Biochemist: The target is a heavy metal-binding domain-containing protein from Enterococcaceae, or possibly one domain of it: MSTHEQNQDYYVKEILLSTGNVNRPYIVRDIAFATETFDLDVFNESSDLNELLSGVKQQLKERAASYGASAVINCHFDHNHINDGEHKYIKIFAYGTIVQYTQTTIG

The starting design is a 71-residue minibinder: GPVDVEALLAGPVSDEEVEEMVEMVRAIMAAPGGDVDPDEARRQVRRILRVPDLKEGLVLAWARWRAEQAQ

Computed backbone of the complex, before any changes:
Amino acid sequence: MSTHEQNQDYYVKEILLSTGNVNRPYIVRDIAFATETFDLDVFNESSDLNELLSGVKQQLKERAASYGASAVINCHFDHNHINDGEHKYIKIFAYGTIVQYTQTTIG
Amino acid sequence: GPVDVEALLAGPVSDEEVEEMVEMVRAIMAAPGGDVDPDEARRQVRRILRVPDLKEGLVLAWARWRAEQAQ
């Protein structure tokens, strides 16, 4: 694991995910995408949606960290049901805007 | 030629450009999380294009992706 990748791991913990905007000046760096597929029975048996979504949330943060970015904003989470004839699945989609703050707070 | 990001952000994205963005989105998301249905990817791309900051992110990603394909 390179030093760059290790620094990104620490950075990931500090990245803000927001379903709205942030009240700070920023530049847009990229859009992040994340997806994860669950067996429908596993999904339906889960009592903690936050834990179930942790994988897609982590993917968004990791993509942002590769830019040295500050947050992922305007995040959207959605789902689809998939039936392949043998099994039923639910696929989670997520995306958001990777932003980097442009101003260091001085006041 | 190079993508004119400022023009795309100021105006409409063509159907041809949308289809290239769909191709990019499917390629990005083809990893172990499973493949993305083209119609679903298109639906998400169109939703993204309606939100200014998301649109800017998508257009920037697409500009880089096209530049990488040309190398």

How does it sit?

Structural biologist: Its second, third and fourth helices lie across the target's strands. Nonpolar side chains cover the target's Ile31, Phe33, Phe93 and Tyr95, with polar contacts around them. All structures and binding effects here are computed, with no experiment behind them. Each candidate is compared with the reference, the best design so far.

Biochemist: Take p.Gly57Ala. This helix 4 glycine grazes the target's Val28, Asp30 and Ile31.

Structural biologist: It comes out far behind in the prediction, with no reliable placement. There may be no room for even a methyl group.

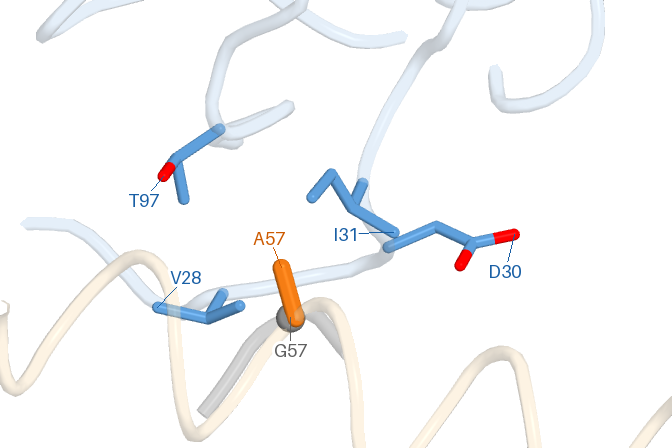
The p.Gly57Ala site beside target Val28, Asp30 and Ile31, with the old side chain gray, the new orange and target residues blue. In every panel, a dashed line is a polar contact in that particular model; the text follows the consensus of the predictions, so the two can differ.

Biochemist: And p.Val36Asp, where a loop valine rests on target Phe93?

Structural biologist: The calculation strongly disfavors it and finds no convincing pose. A carboxylate probably makes a poor partner for that ring.

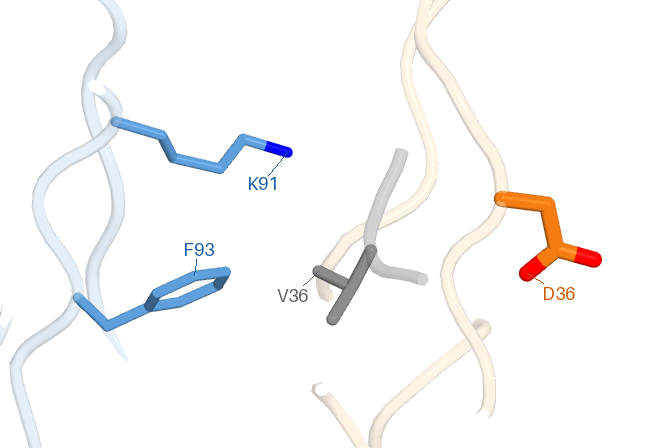
The change p.Val36Asp, overlaid on the reference pose, near target Lys91 and Phe93.

Biochemist: What about p.Asp35Asn with p.Asp53Tyr? Asp35 makes a backbone hydrogen bond to target Lys91, while Asp53 touches and hydrogen-bonds to target Tyr26 and Thr97.

Structural biologist: The pair is predicted to impair binding. The docking becomes uncertain, and either change could be responsible.

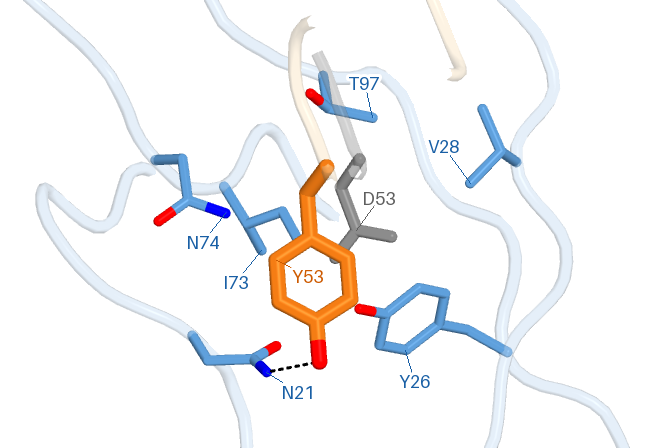
The change p.Asp53Tyr among target residues including Tyr26, Val28 and Thr97.

Biochemist: In helix 3, Arg47 hydrogen-bonds to target His76 and forms a salt bridge with target Asp78. What does p.Arg47Gln do?

Structural biologist: It falls far behind in the prediction, without a dependable pose. Neutral glutamine cannot keep the salt bridge, which may matter in this setting.

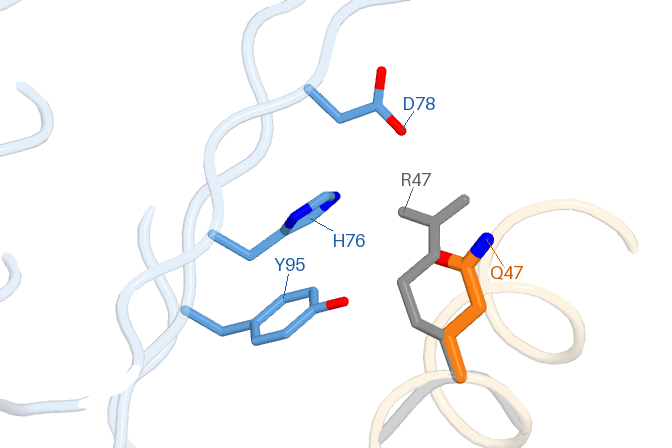
The change p.Arg47Gln, superposed on the reference pose, with target His76, Asp78 and Tyr95.

Biochemist: And p.Arg47Gly, at that same contact?

Structural biologist: It is disfavored by the calculation, though less severely. Gly47 makes no lasting contact, and binder Gln44 stops packing against target Tyr95. Glycine may also loosen the helix.

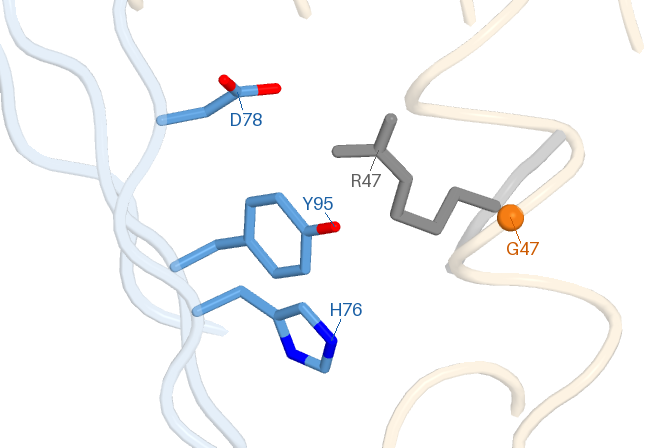
The change p.Arg47Gly near target His76, Asp78 and Tyr95.

Biochemist: Consider p.Leu58Met with p.Arg64Leu. Leu58 meets target Ile31; Arg64 pairs with target Asp30 and hydrogen-bonds to the backbone of target Arg29.

Structural biologist: Predicted binding suffers greatly, and no trustworthy pose emerges. Leucine cannot make arginine's polar links, but the methionine may contribute too.

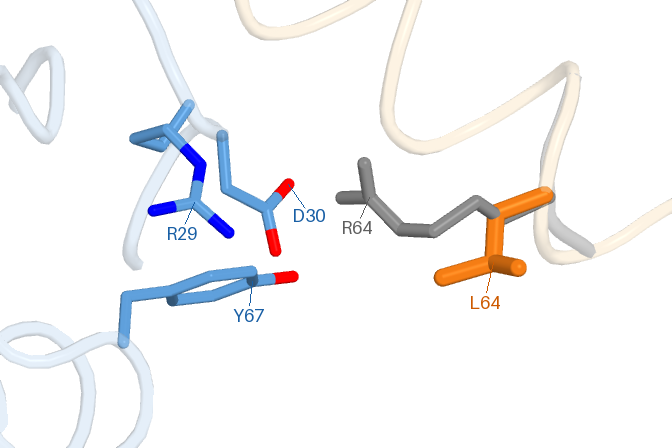
The change p.Arg64Leu, placed on the reference pose, beside target Arg29, Asp30 and Tyr67.

Biochemist: How about p.Gln44His? This helix 3 glutamine touches and hydrogen-bonds to target Tyr95.

Structural biologist: It comes out far ahead in the prediction and becomes the reference. His44 nestles against target Asp78, Phe93 and Tyr95, and its flat, polar ring plausibly suits that mix of acid and aromatics. Binder Glu40 gains a salt bridge to target Lys91, although it and Val36 leave target Phe93, and binder Asp53 loses its backbone bond to target Thr97.

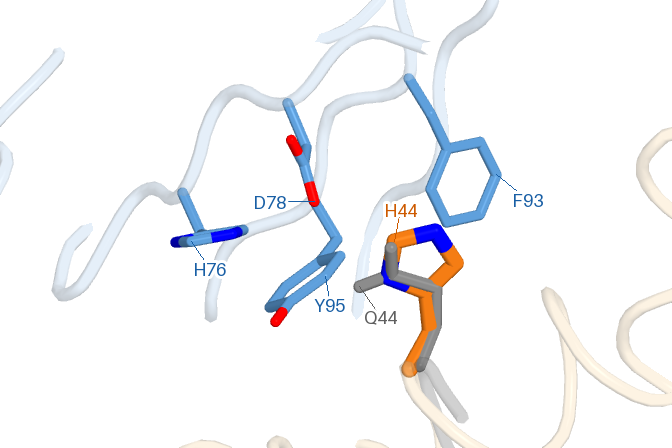
The change p.Gln44His with target His76, Asp78, Phe93 and Tyr95.

Biochemist: With His44 in place, what does p.Leu58Phe do at the contact with target Ile31?

Structural biologist: The calculation heavily disfavors it. Phe58 reaches target Ile31 and Phe33, but binder Val25 loses Phe33 and the Glu40 salt bridge disappears. The larger ring may crowd its neighbors.

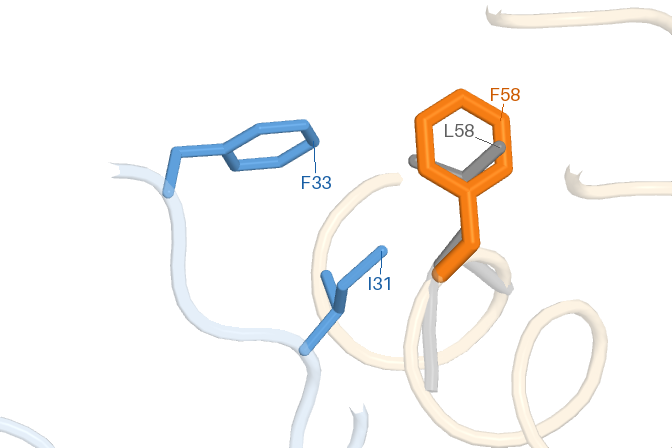
The change p.Leu58Phe beside target Ile31 and Phe33.

Biochemist: Then p.Met29Leu with p.Asp37Pro? Met29, in helix 2, lies against target Phe33, Ala34, Thr35 and Phe93. Asp37, in a loop, has no consistent contact.

Structural biologist: This candidate comes out behind in the prediction. The binder docks differently, with Leu29 on target Val28, Ile31 and Thr97, and Pro37 still unengaged. Proline might reshape the loop, but neither change is isolated.

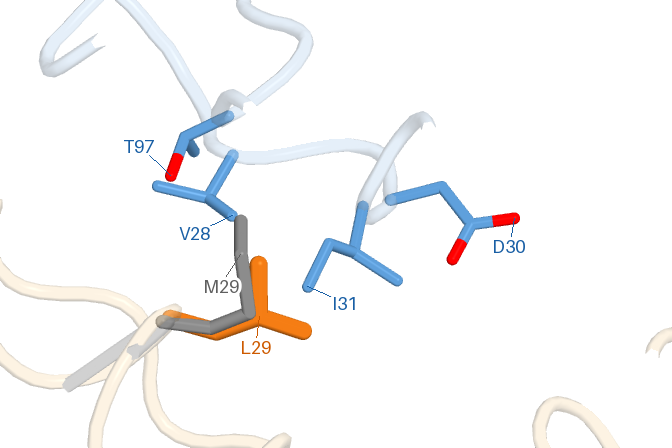
The change p.Met29Leu near target Val28, Asp30, Ile31 and Thr97, with the old binder overlaid on the new pose.

Biochemist: What of p.Arg47Gln in this reference, where Arg47 bonds to target Tyr95 as well as His76 and Asp78?

Structural biologist: It is predicted to impair binding sharply. Gln47 keeps only the Tyr95 hydrogen bond. Binder Arg43 takes up a salt bridge with Asp78, apparently without compensating.

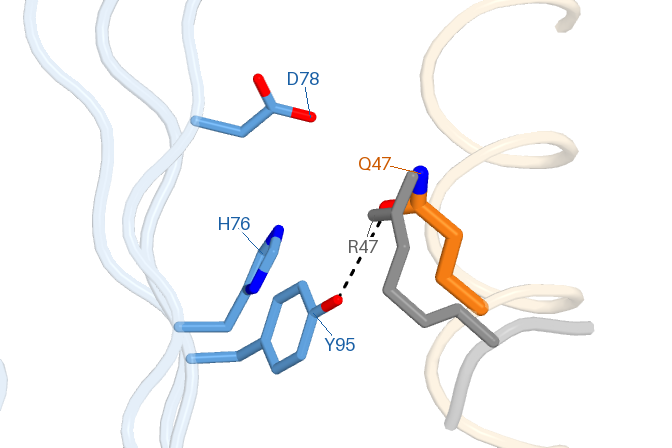
The change p.Arg47Gln alongside target His76, Asp78 and Tyr95.

Biochemist: And p.Val51Gln? That loop valine now just brushes target Asn74.

Structural biologist: The prediction puts it far behind. Gln51 skims target His76, while binder Asp53 loses packing against target Tyr26 and Thr97, and binder Leu54 leaves target Ile31. The longer side chain may shift the start of helix 4.

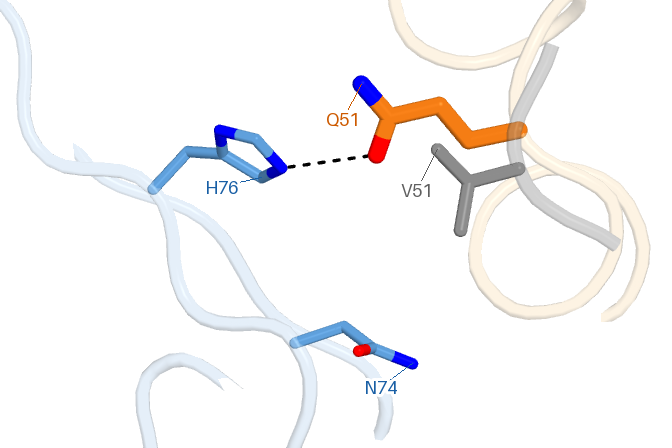
The change p.Val51Gln near target Asn74 and His76.

Biochemist: Now p.Asp53Asn with p.Glu56Asn. Both helix 4 acids touch target Val28, and Asp53 also engages target Tyr26 and Thr97.

Structural biologist: They are strongly disfavored by the calculation. Asn53 hydrogen-bonds to Tyr26 and, through backbone, to Thr97, but loses its packing. Asn56 retains Val28, while binder Leu54 loses target Ile31. Looser packing could explain it, though the changes cannot be separated.

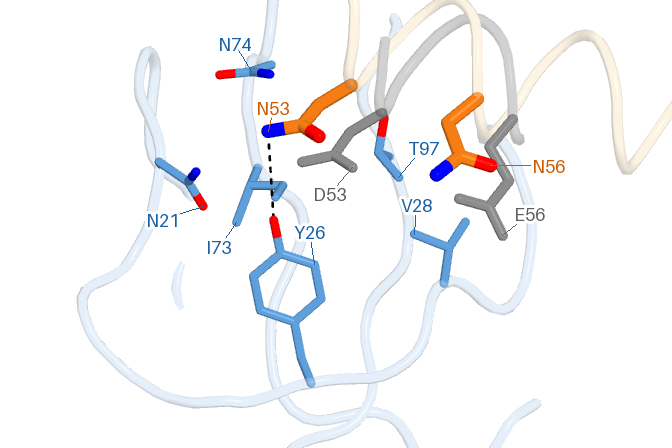
The changes p.Asp53Asn and p.Glu56Asn near target Tyr26, Val28 and Thr97.

Biochemist: What about p.His44Gln with p.Arg47Pro? Between them, the old residues contact target His76, Asp78, Phe93 and Tyr95.

Structural biologist: Predicted binding drops steeply. Gln44 touches only Phe93, Pro47 scarcely reaches Tyr95, and binder Leu54 loses its backbone bond to target Thr97. Undoing the favored histidine probably contributes.

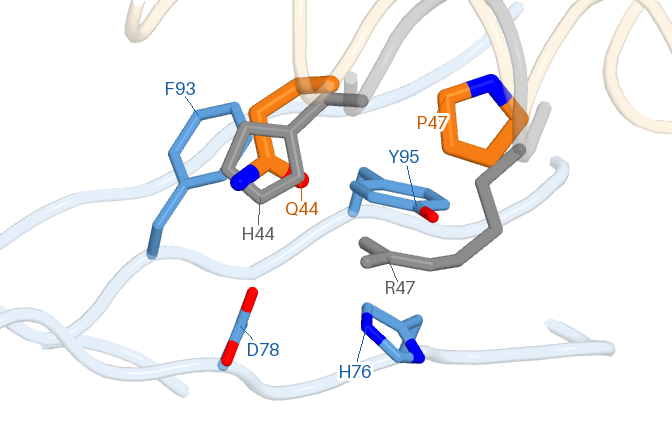
The changes p.His44Gln and p.Arg47Pro with target His76, Asp78, Phe93 and Tyr95.

Biochemist: In helix 2, Val25 leans on target Phe33. How does p.Val25His fare?

Structural biologist: It lands far behind in the prediction, with its placement unresolved. Histidine may be too bulky or polar here.

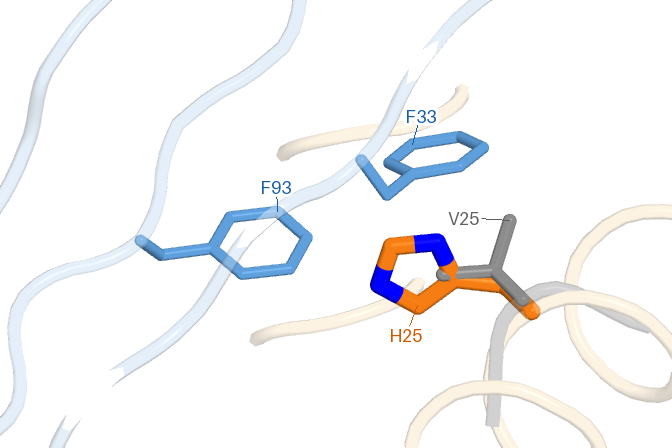
The change p.Val25His, overlaid on the reference pose, near target Phe33 and Phe93.

Biochemist: And p.Leu58Glu, replacing the leucine against target Ile31?

Structural biologist: The calculation disfavors it by a wide margin and offers no reliable pose. Burying a charge against isoleucine is probably costly.

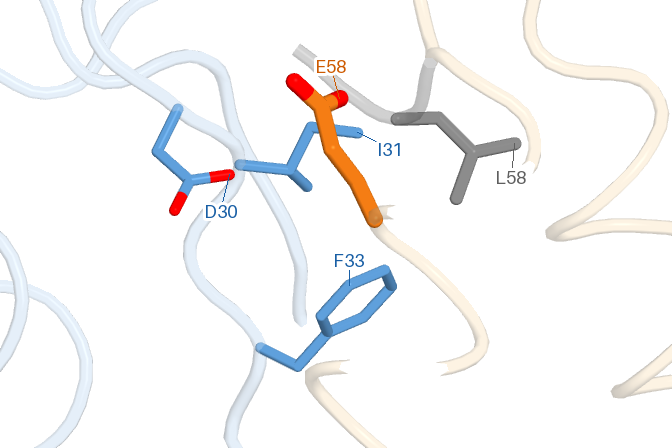
The change p.Leu58Glu, superposed on the reference pose, with target Asp30, Ile31 and Phe33.

Biochemist: Take p.Arg47Pro with p.Leu54Phe. Arg47 holds target His76, Asp78 and Tyr95. Leu54 sits among target Ile31, Asn74, Tyr95, Gly96 and Thr97, with a backbone bond to Thr97.

Structural biologist: The combination is predicted to impair binding severely, leaving the docking uncertain. Phenylalanine may overfill that enclosed site, though it is not tested alone.

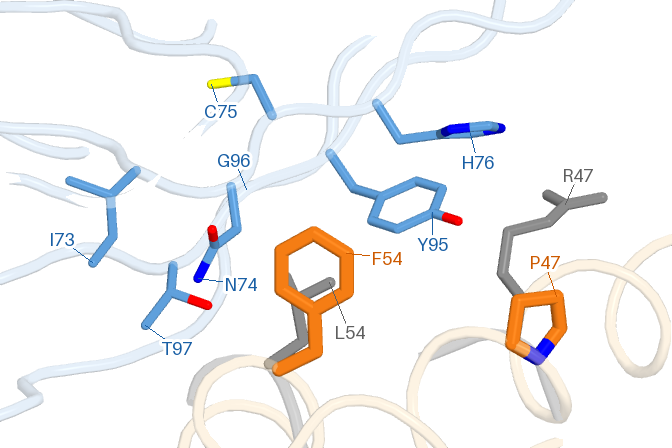
The changes p.Leu54Phe and p.Arg47Pro, placed by target Asn74, His76, Tyr95 and Thr97.

Biochemist: What about p.Met29Leu with p.Arg47Pro? Met29 covers target Phe33, Ala34, Thr35 and Phe93, and Arg47 has those same polar links.

Structural biologist: This candidate comes out ahead in the prediction and becomes the reference. Leu29 keeps methionine's partners, while Pro47 only grazes target Tyr95. Binder Asp35 gains a backbone bond to target Lys91, Glu40 packs against that lysine, and Val36 returns to target Phe93. A closer fit there may offset the lost arginine. Each change also appears in disfavored combinations, so neither earns the credit alone.

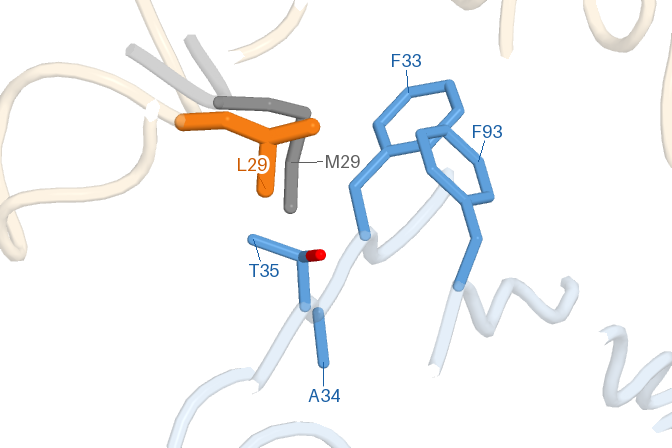
The change p.Met29Leu against target Phe33, Ala34, Thr35 and Phe93.

Biochemist: Which design is best overall?

Structural biologist: The one carrying p.Met29Leu, p.Gln44His and p.Arg47Pro, far ahead of the start in the prediction and with a confidently modelled interface: GPVDVEALLAGPVSDEEVEEMVEMVRAILAAPGGDVDPDEARRHVRPILRVPDLKEGLVLAWARWRAEQAQ

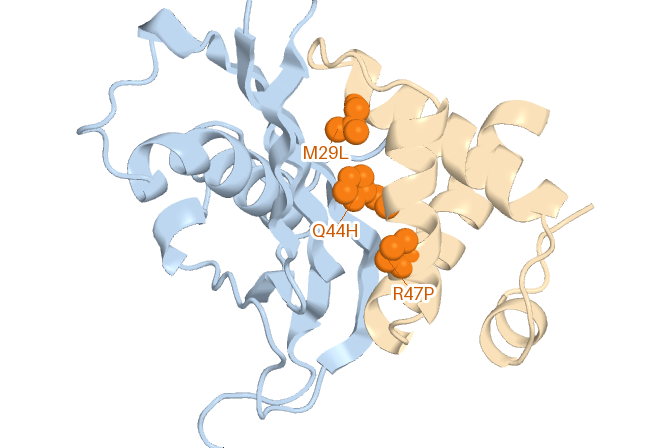
The final complex, with the target pale blue, the binder pale orange and side chains that differ from the start as orange spheres.

Biochemist: So what does this target want from a binder?

Structural biologist: The predictions favor aliphatic side chains over the target's Ile31, Phe33, Phe93 and Tyr95, supplied by binder Val25, Leu29, Val36, Ile48, Leu54 and Leu58. The clearest single gain is binder His44, a polar ring meeting target Asp78, Phe93 and Tyr95.

Around that core, the best model pairs binder Glu40 with target Lys91, binder Asp53 with target Tyr26, and binder Arg64 with target Asp30. Backbone bonds reach target Lys91 and Thr97.

On the binder, the predictions favor keeping Gly57 tiny and Val51 compact, and avoiding acids at 36 and 58, histidine at 25 and phenylalanine at 58. Position 47 depends on context: arginine beats glutamine and glycine, while proline is favored only in the candidate that also has Leu29 and His44.